The target is a luciferase-like monooxygenase family protein from Mycobacterium kansasii, and the sequence used may be a single domain of it. The binder is a 119-residue nanobody (VHH).

Target sequence: MPSPRPPVLLGVNSVALASLAGARCDGVNVRLDHPRIGQFFDAARRARAASANAGVPFDISATTPMSEAALDPDGPAQRRLAELGGHRLILVS

Starting nanobody: QVKLEESGGGLVQAGRSLRLSCAASEHLSSLFSMGWFRQAPGKERESVAVIFIDDSSTSYADSVKGRFTISRDNAKKTLYLQMNSLKPEDTAVYYCAANTSPNPYIASWGQGTQVTVSS

Structure prediction before any mutation:
């Protein structure tokens, strides 16, 4: 088999895409303020567990605008990500 | 890390049934999911059946729907796979797997049990 490919992180805005990310990709990303972010993370996790990639590490991340509040490790963005079971917050300008 | 031990595999005639068991080293309610996977010689491992612990929902491969049933006994810390109407195509090593947390996503695997279905 060829050497490992670069990791593929899929940004998603639907359950179908979240499930695809979980089953076939290396991670999922959703805007933190998306009203269905919890549903998308859950769909990705469940699809991963039921796929041939079960047991292969999977990255769960959210994107939010950069701000001093978002950088605060005790701030609301970090707390919401932790409640959702996410691994990484990606800040964008 | 949860330890998993499969049992119940063997040689069985097509059309017959077999029940696999998977004993876990810790209480099943602490897990995110458990499942059965299989690998035939020369093929990639495939998902057979998975149960999600929080709501007991299940997922099955299309090739086994209606024939296989995943279930669990929390008191015995044991996962089961009831395999009915077995076909030669079901011949594989069957692995039990458990995921202890969705964050990070970590799975534990058993050693596998051979199931051979003769025609």
């Amino acid at each position: 088999m060829p050497s490992p490919r670069p990791p593929v992180l899929l940004g998603v805005n639907s359950v179908a895409l979240a499930s695809l990310a979980g089953a076939r990709c290396d991670g999922v990303n959703v805007r933190l303020d998306h009203p269905r972010i919890g549903q998308f993370f859950d769909a990705a996790r469940r699809a991963r567990a039921a796929s041939a990639n079960a047991g292969v590490p999977f990255d769960i991340s959210a994107t939010t605008p950069m701000s001093e509040a978002a950088l605060d490790p005790d701030g609301p963005a970090q707390r919401r990500l932790a409640e959702l079971g996410g691994h990484r917050l990606i800040l964008v300008s | 890390q949860v330890k998993l031990e499969e049992s119940g595999g063997g040689l069985v005639q097509a059309g017959r049934s077999l029940r696999l068991s998977c004993a876990a080293s810790e209480h099943l309610s602490s897990l995110f999911s458990m499942g059965w996977f299989r690998q035939a010689p020369g093929k990639e491992r495939e998902s057979v059946a998975v149960i999600f612990i929080d709501d007991s929902s299940t997922s099955y491969a299309d090739s086994v729907k209606g024939r296989f049933t995943i279930s669990r006994d929390n008191a015995k810390k044991t996962l089961y796979l009831q395999m009915n109407s077995l076909k030669p195509e079901d011949t594989a090593v069957y692995y039990c797997a458990a995921n202890t947390s969705p964050n990070p996503y970590i799975a534990s695997w058993g050693q596998g049990t051979q199931v051979t279905v003769s025609s």

The site is a helical stretch of the target, Arg45 to Ala50, and the loop that follows it, through Phe58. It combines long, positively charged arginines with small alanines and a glycine. Numbering runs sequentially along each chain and follows no antibody scheme. All structures and effects described here come from computational prediction, and none has been confirmed by experiment.

In the starting design, the nanobody's CDR2 surrounds target Arg46 with Phe52, Asp54, Asp55 and Ser57. CDR1 meets target Arg45, CDR3 extends from the helix to the loop and to target Gly85 and His87, and framework residues Phe37 and Ser47 meet target Ala54 and Ala50. Every swap is made in the nanobody. Each mutant is built from and compared with the reference, the best design so far, which is initially the starting design.

Combining p.Phe52Ala in CDR2 with p.Tyr105Arg in CDR3 is predicted to impair binding severely. In the reference, Phe52 rests against target Arg46 and Ala49, while Tyr105 covers target Arg48, Ala49, Ala54 and Gly55 and hydrogen-bonds to the Ala49 backbone. The mutant cannot be placed reliably on the target. Both removing a ring and adding positive charge near Arg48 could be costly, but the effects are not separated.

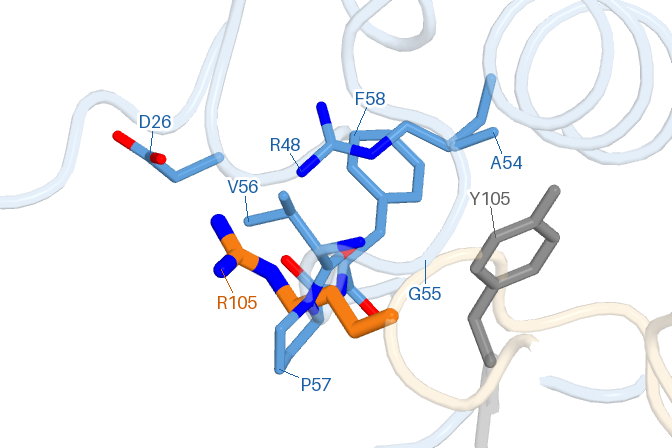
The p.Tyr105Arg swap laid onto the reference pose near target Arg48, Ala54 and Gly55, with the old side chain gray, the new one orange and target residues blue. Each close-up shows one of several predicted models, with close polar atoms joined by dashes; the description keeps to bonds found in a majority of the models.

The CDR1 mutant p.Ser33Thr scores below the reference. Ser33 only grazes target Ala49, and with threonine the predicted binding mode becomes uncertain. The added methyl group may crowd the helix or disturb CDR1, although so faint a contact explains little.

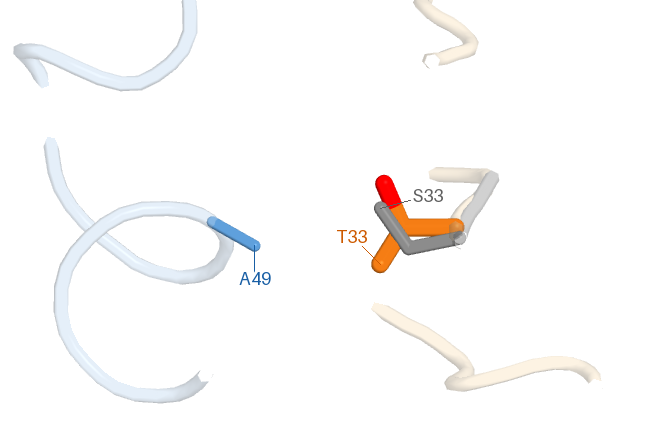
The p.Ser33Thr swap beside target Ala49.

With p.Ser57Ile in CDR2 and p.Tyr105His in CDR3, predicted binding is much weaker. Isoleucine cannot make the hydrogen bond that Ser57 forms with target Arg46, and histidine offers a smaller, more polar ring than tyrosine to the helix and loop. No dependable complex emerges, and either swap could be responsible.

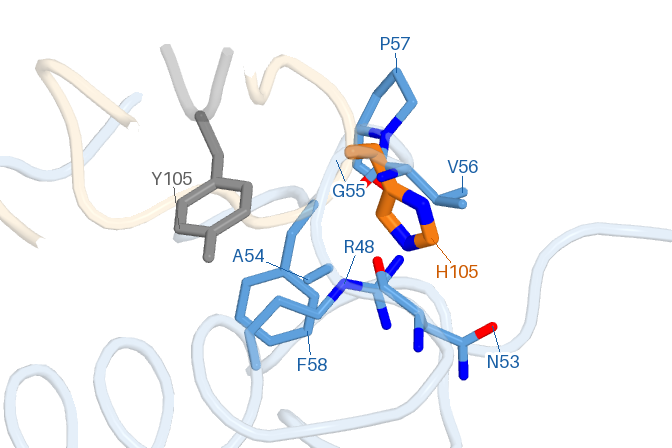
The p.Tyr105His swap laid onto the reference pose near target Arg48, Ala54 and Gly55.

The mutant carrying p.Phe32Trp in CDR1 and p.Tyr105Met in CDR3 is expected to be a much stronger binder and becomes the reference. Phe32 reaches only target Arg45, whereas the larger Trp32 also spans Arg46 and Ala49. Met105 gives up the tyrosine's backbone hydrogen bond and loop contacts and lies along target Arg45, Arg48 and Ala49. Elsewhere, binder Pro102 leaves Arg45, and binder Asn103 is less snug against target His87.

A broad indole ring and a flexible, nonpolar methionine both suit a surface made of alanine methyl groups and the hydrocarbon stems of arginines. Better coverage of the helix is a plausible source of the gain, though neither swap can be credited alone.

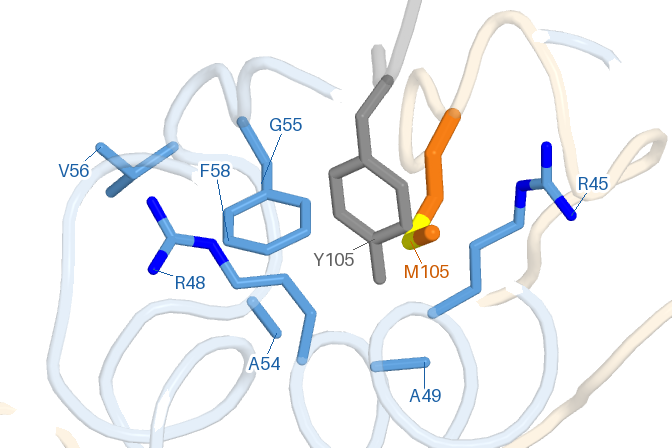
The p.Tyr105Met swap with target Arg45, Arg48, Ala49 and the adjoining loop.

Pairing p.Val50Trp in CDR2 with p.Asn103Leu in CDR3 gives a mutant that scores far below the reference. Val50 sits against target Ala50, where tryptophan may be too bulky, and leucine cannot reproduce the hydrogen bonds from Asn103 to target His87 and the Gly85 backbone. The mutant's placement is too uncertain to distinguish these explanations.

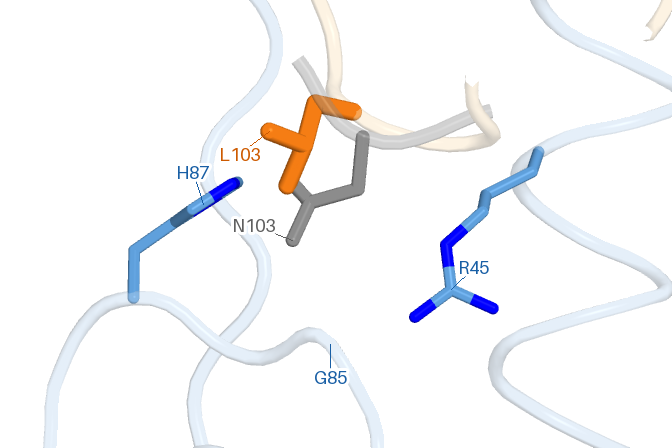
The p.Asn103Leu swap near target Arg45, Gly85 and His87.

The single CDR3 swap p.Ile106Thr is predicted to improve binding and is carried forward. Neither side chain makes a persistent contact with the target, but the neighbouring residues change partners. Binder Pro102 returns to target Arg45, binder Pro104 settles against target Gly55 and Val56, and binder Asn103 releases Gly85 and His87. The smaller, more polar threonine appears to act indirectly, by changing how CDR3 lies. The Asn103 hydrogen bonds are dispensable in this arrangement.

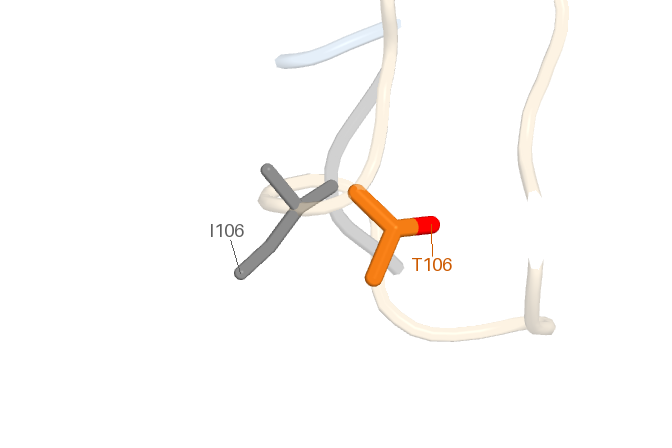
The p.Ile106Thr swap, with no target residue close enough to be drawn.

Predicted binding is weaker with p.Ser59Phe in CDR2 and p.Pro102Asn in CDR3. Phe59 turns the serine's marginal contact with target Ala50 into a firm one, and Asn102 stays against target Arg45 as the proline does. These contacts do not account for the decline. Proline restricts the backbone, so its removal may leave CDR3 less well ordered in this background.

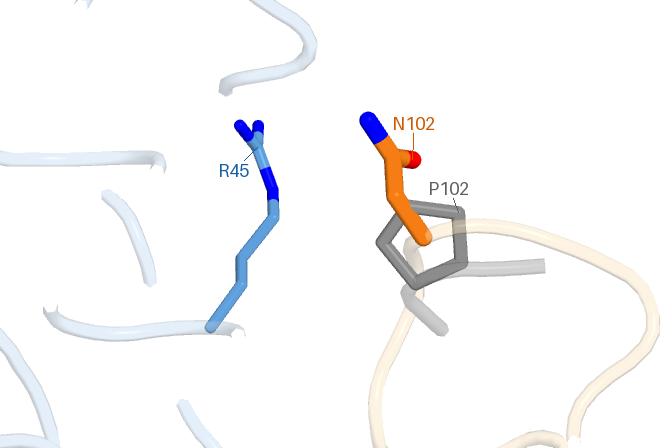
The p.Pro102Asn swap of the double mutant, beside target Arg45.

On its own, p.Pro102Asn is predicted to impair binding strongly. Position 102 still meets target Arg45, but binder Pro104 trades its side-chain contacts with target Gly55 and Val56 for one with Arg48 and a backbone hydrogen bond to Gly55. This rearrangement is consistent with Pro102 helping to shape CDR3 here. The smaller loss in the preceding mutant suggests that Phe59 partly compensates.

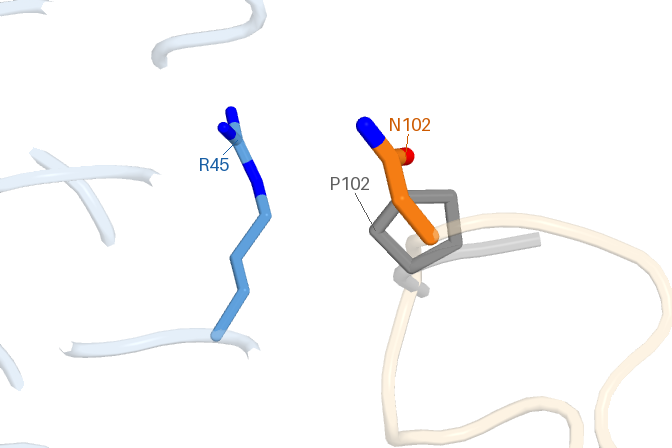
The p.Pro102Asn swap alone, beside target Arg45.

Two CDR2 swaps, p.Ser56Gly and p.Ser59Phe, give what is expected to be a much weaker binder. Phe59 again rests on target Ala50, and position 56 has no lasting target contact as either serine or glycine. The contacts leave the loss unexplained. Glycine might loosen the turn that presents binder Asp55 and Ser57 to target Arg46, but its effect is not isolated.

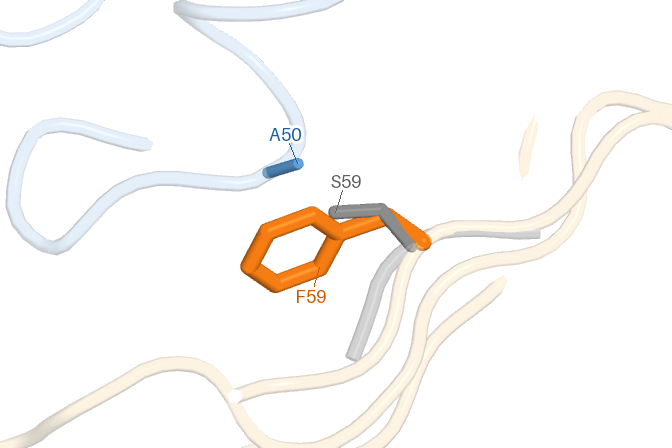
The p.Ser59Phe swap beside target Ala50.

The CDR2 mutant with p.Asp55Val and p.Ser57Trp scores far below the reference. Val55 still touches target Arg46 but cannot form the aspartate's salt bridge, and Trp57 loses the serine's hydrogen bond without finding another partner. Binder Pro104 also slips off target Val56. Nonpolar contact seems a poor substitute for polar partners at the charged tip of Arg46.

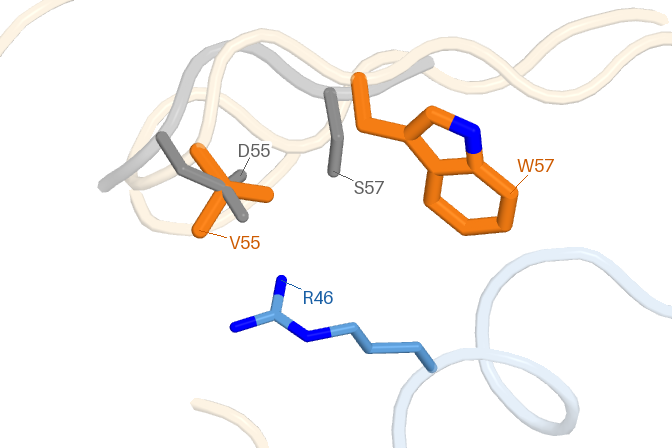
The p.Asp55Val and p.Ser57Trp swaps around target Arg46.

The conservative CDR2 swap p.Val50Ile makes predicted binding much weaker. Isoleucine keeps the contact with target Ala50 and adds Ala49, but framework Trp109 loses its contact with target Ala54. One extra carbon may be enough to prop the nanobody away from a closely fitted surface. Such a size limit would also fit the earlier mutant containing Trp50.

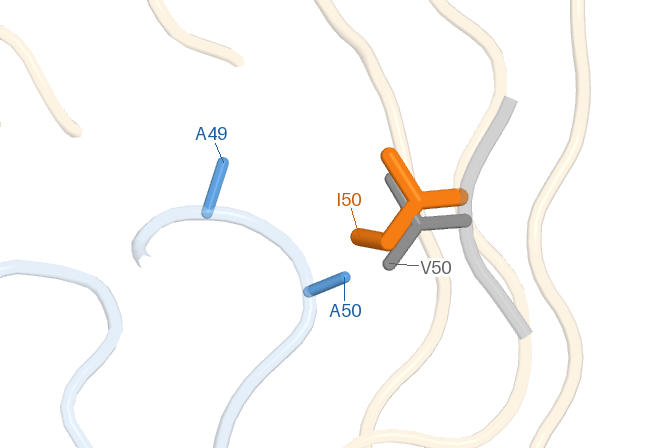
The p.Val50Ile swap against target Ala49 and Ala50.

Together, p.Ser59Phe, p.Asn99Gln and p.Pro102Asn are predicted to improve binding, and this mutant becomes the reference. Phe59 meets target Ala50 and Asn102 meets target Arg45, as before. In CDR3, Asn99 has no stable target contact, whereas the longer Gln99 just reaches target Ala49 and Gly55.

The other two swaps without p.Asn99Gln score below the same reference, so glutamine makes the difference in this combination. Its contacts are faint, and it may help by filling space between helix and loop or by supporting CDR3.

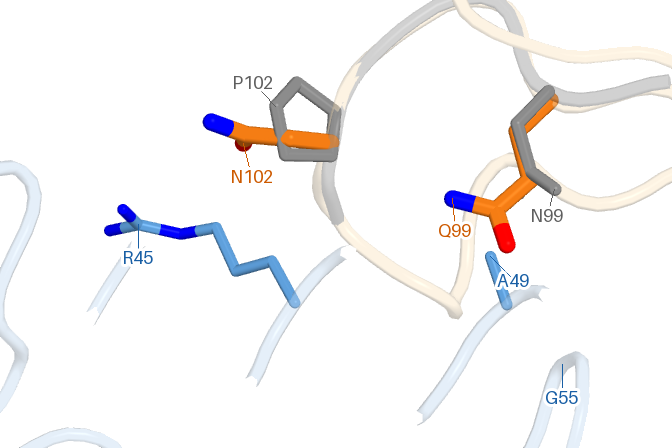
The p.Pro102Asn and p.Asn99Gln swaps with target Arg45, Ala49 and Gly55.

The CDR3 mutant p.Asn102Arg is expected to be a weaker binder. Arg102 keeps the contact with target Arg45 but brings a positive charge close to it, and binder Pro104 loses target Val56. Repulsion between the arginines is the likely cause, since neither proline nor asparagine carries a charge.

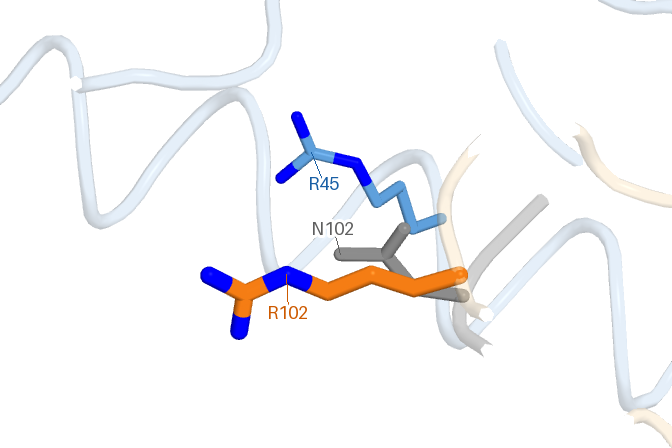
The p.Asn102Arg swap beside target Arg45.

Applying p.Asp55Tyr, p.Ser57Gly and p.Phe59Ile to CDR2 is predicted to impair binding severely. The salt bridge and hydrogen bond to target Arg46 disappear, as does the Phe59 contact with target Ala50. None of the new residues holds a contact with the target, and the nanobody moves to a different position. This again points to the polar pair at 55 and 57 as an anchor, although the third swap may contribute.

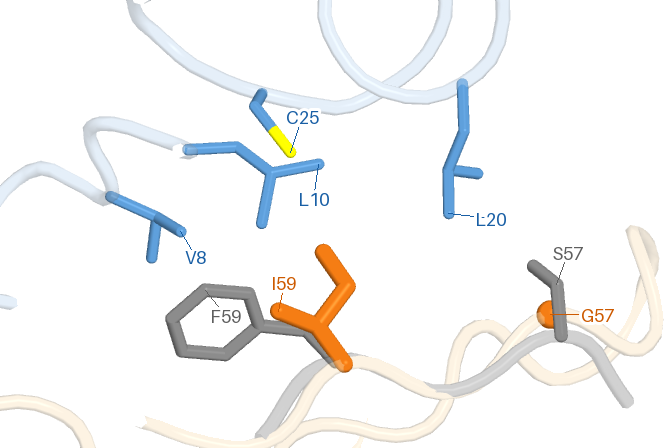
The p.Phe59Ile and p.Ser57Gly swaps, with the reference binder laid onto the new pose near target Val8, Leu10, Leu20 and Cys25.

With p.Phe59Thr in CDR2 and p.Pro104Ile in CDR3, the mutant scores far below the reference. Thr59 keeps the contact with target Ala50, but Ile104 loses the proline's hold on target Gly55 and Val56. Binder Met105, which in the current reference lies against target Pro57, moves to Arg45, Arg48 and Phe58, and framework Trp109 leaves target Ala54. The changes cluster around CDR3, suggesting that the rigid proline matters more, though it is not tested alone.

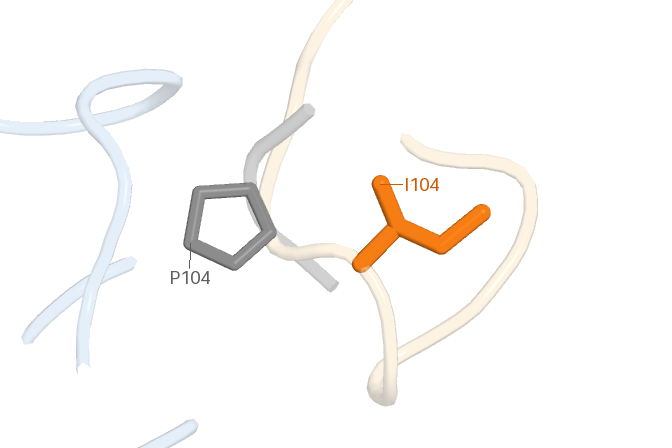
The p.Pro104Ile swap, with the reference binder laid onto the new pose and no target residue close enough to be drawn.

Predicted binding is much weaker for the CDR2 mutant p.Phe52Gln. The reference's phenyl ring lies against target Arg46 and Ala49, and with glutamine no trustworthy binding mode is found. A flexible, polar side chain probably cannot replace a flat nonpolar face here. This single swap shows the importance of Phe52 and agrees with the earlier mutant containing Ala52.

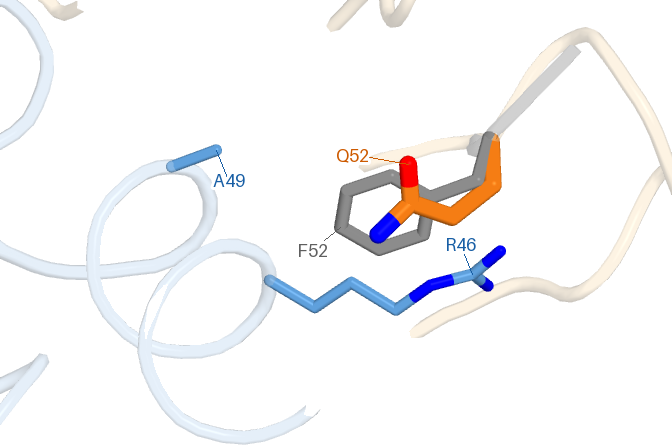
The p.Phe52Gln swap laid onto the reference pose beside target Arg46 and Ala49.

The combination of p.Trp32Phe in CDR1 and p.Gln99Met in CDR3 is expected to give a much weaker binder. Phe32 retains target Arg45 and Arg46 but does not reach Ala49, which Met99 now contacts, without the glutamine's light touch on Gly55. The nanobody shifts: its Ser47, Asn102 and Pro104 lose target Ser51, Arg45 and Gly55, respectively, while its Asn103, Pro104 and Met105 gain His87, Pro57 and Arg45. Both swaps remove residues introduced in favourable mutants, so the loss cannot be assigned to either.

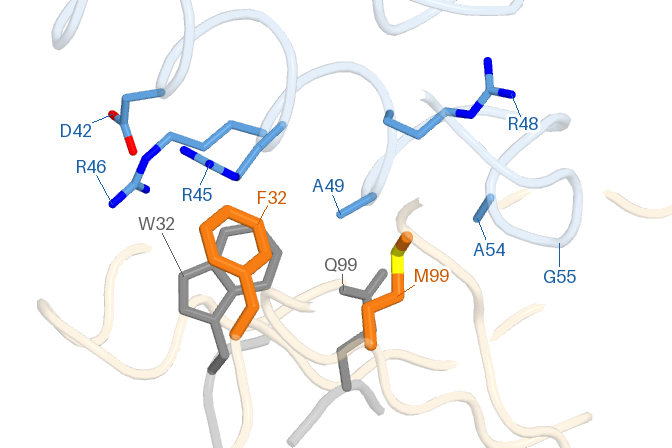
The p.Trp32Phe and p.Gln99Met swaps with target Arg45, Arg46, Ala49 and Gly55.

Restoring two starting residues with p.Phe59Ser and p.Asn102Pro leaves predicted binding essentially unchanged, and the reference is kept. Ser59 only brushes target Ala50, and Pro102 takes over the contact with target Arg45. With Gln99 present, the two pairs of residues are about equivalent, which supports Gln99 as the useful part of the earlier triple swap.

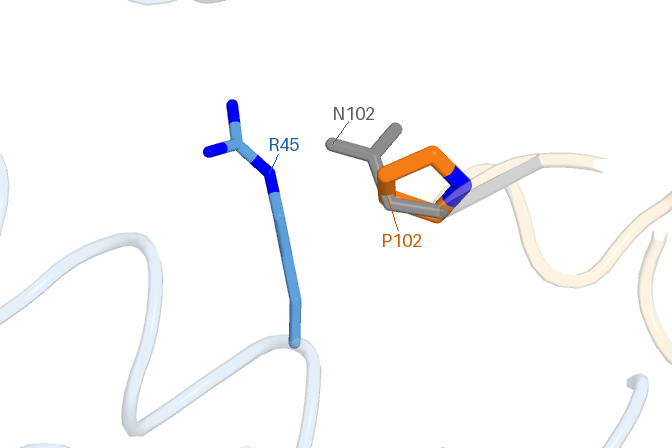
The p.Asn102Pro swap beside target Arg45.

The CDR2 mutant p.Asp54Gly scores about level with the reference, which again stays in place. Glycine gives up a salt bridge to target Arg46, and binder Pro104 loses target Val56. Binder Asp55 and Ser57 remain and may be sufficient partners for the arginine, making this salt bridge largely redundant.

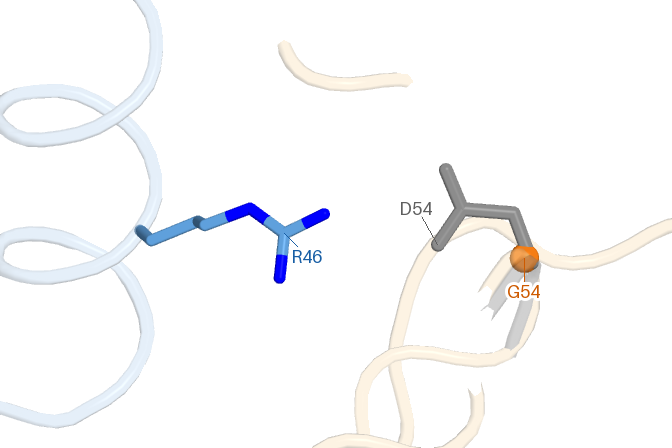
The p.Asp54Gly swap beside target Arg46.

The best design overall carries p.Phe32Trp, p.Ser59Phe, p.Asn99Gln, p.Pro102Asn, p.Tyr105Met and p.Ile106Thr. It is expected to be a much stronger binder than the starting design, and its interface is predicted with confidence.

Final nanobody: QVKLEESGGGLVQAGRSLRLSCAASEHLSSLWSMGWFRQAPGKERESVAVIFIDDSSTFYADSVKGRFTISRDNAKKTLYLQMNSLKPEDTAVYYCAAQTSNNPMTASWGQGTQVTVSS

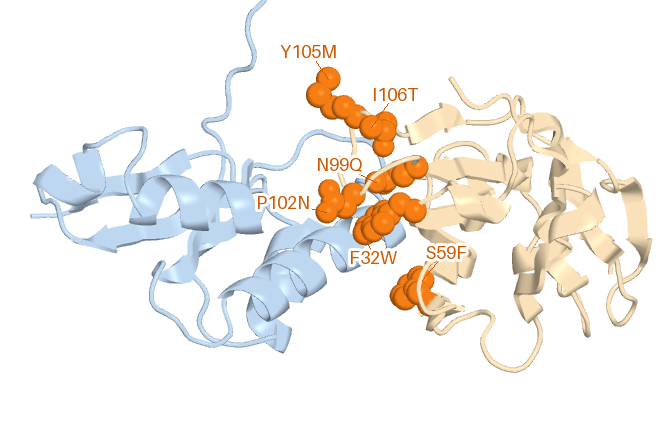
The final complex, with the target pale blue, the binder pale orange and side chains that differ from the start shown as orange spheres.

For this target, the predictions favor aromatic coverage of the helix together with polar partners for its Arg46. Binder Phe52 against target Arg46 and Ala49 has direct support from a single swap. Trp32, spanning target Arg45, Arg46 and Ala49, is favored jointly with the flexible, nonpolar Met105, which ends up against target Pro57. An acidic residue at binder position 55 and a small hydrogen-bonding one at 57 are best retained, though they are only tested in combinations, whereas Asp54 appears dispensable.

Around target Ala50 and the following loop, the predictions favor close fit and a well-shaped CDR3. That means valine at binder position 50, serine at 33, glutamine at 99, threonine at 106 and probably proline at 104, with framework Phe37, Ser47 and Trp109 completing the contact with target Ala50, Ser51 and Ala54. Once Gln99 is present, positions 59 and 102 accept either phenylalanine with asparagine or serine with proline. The changes to avoid are extra bulk at 33 or 50, loss of the ring at 52, positive charge beside target Arg45, and removal of both the Asp55 and Ser57 interactions with target Arg46.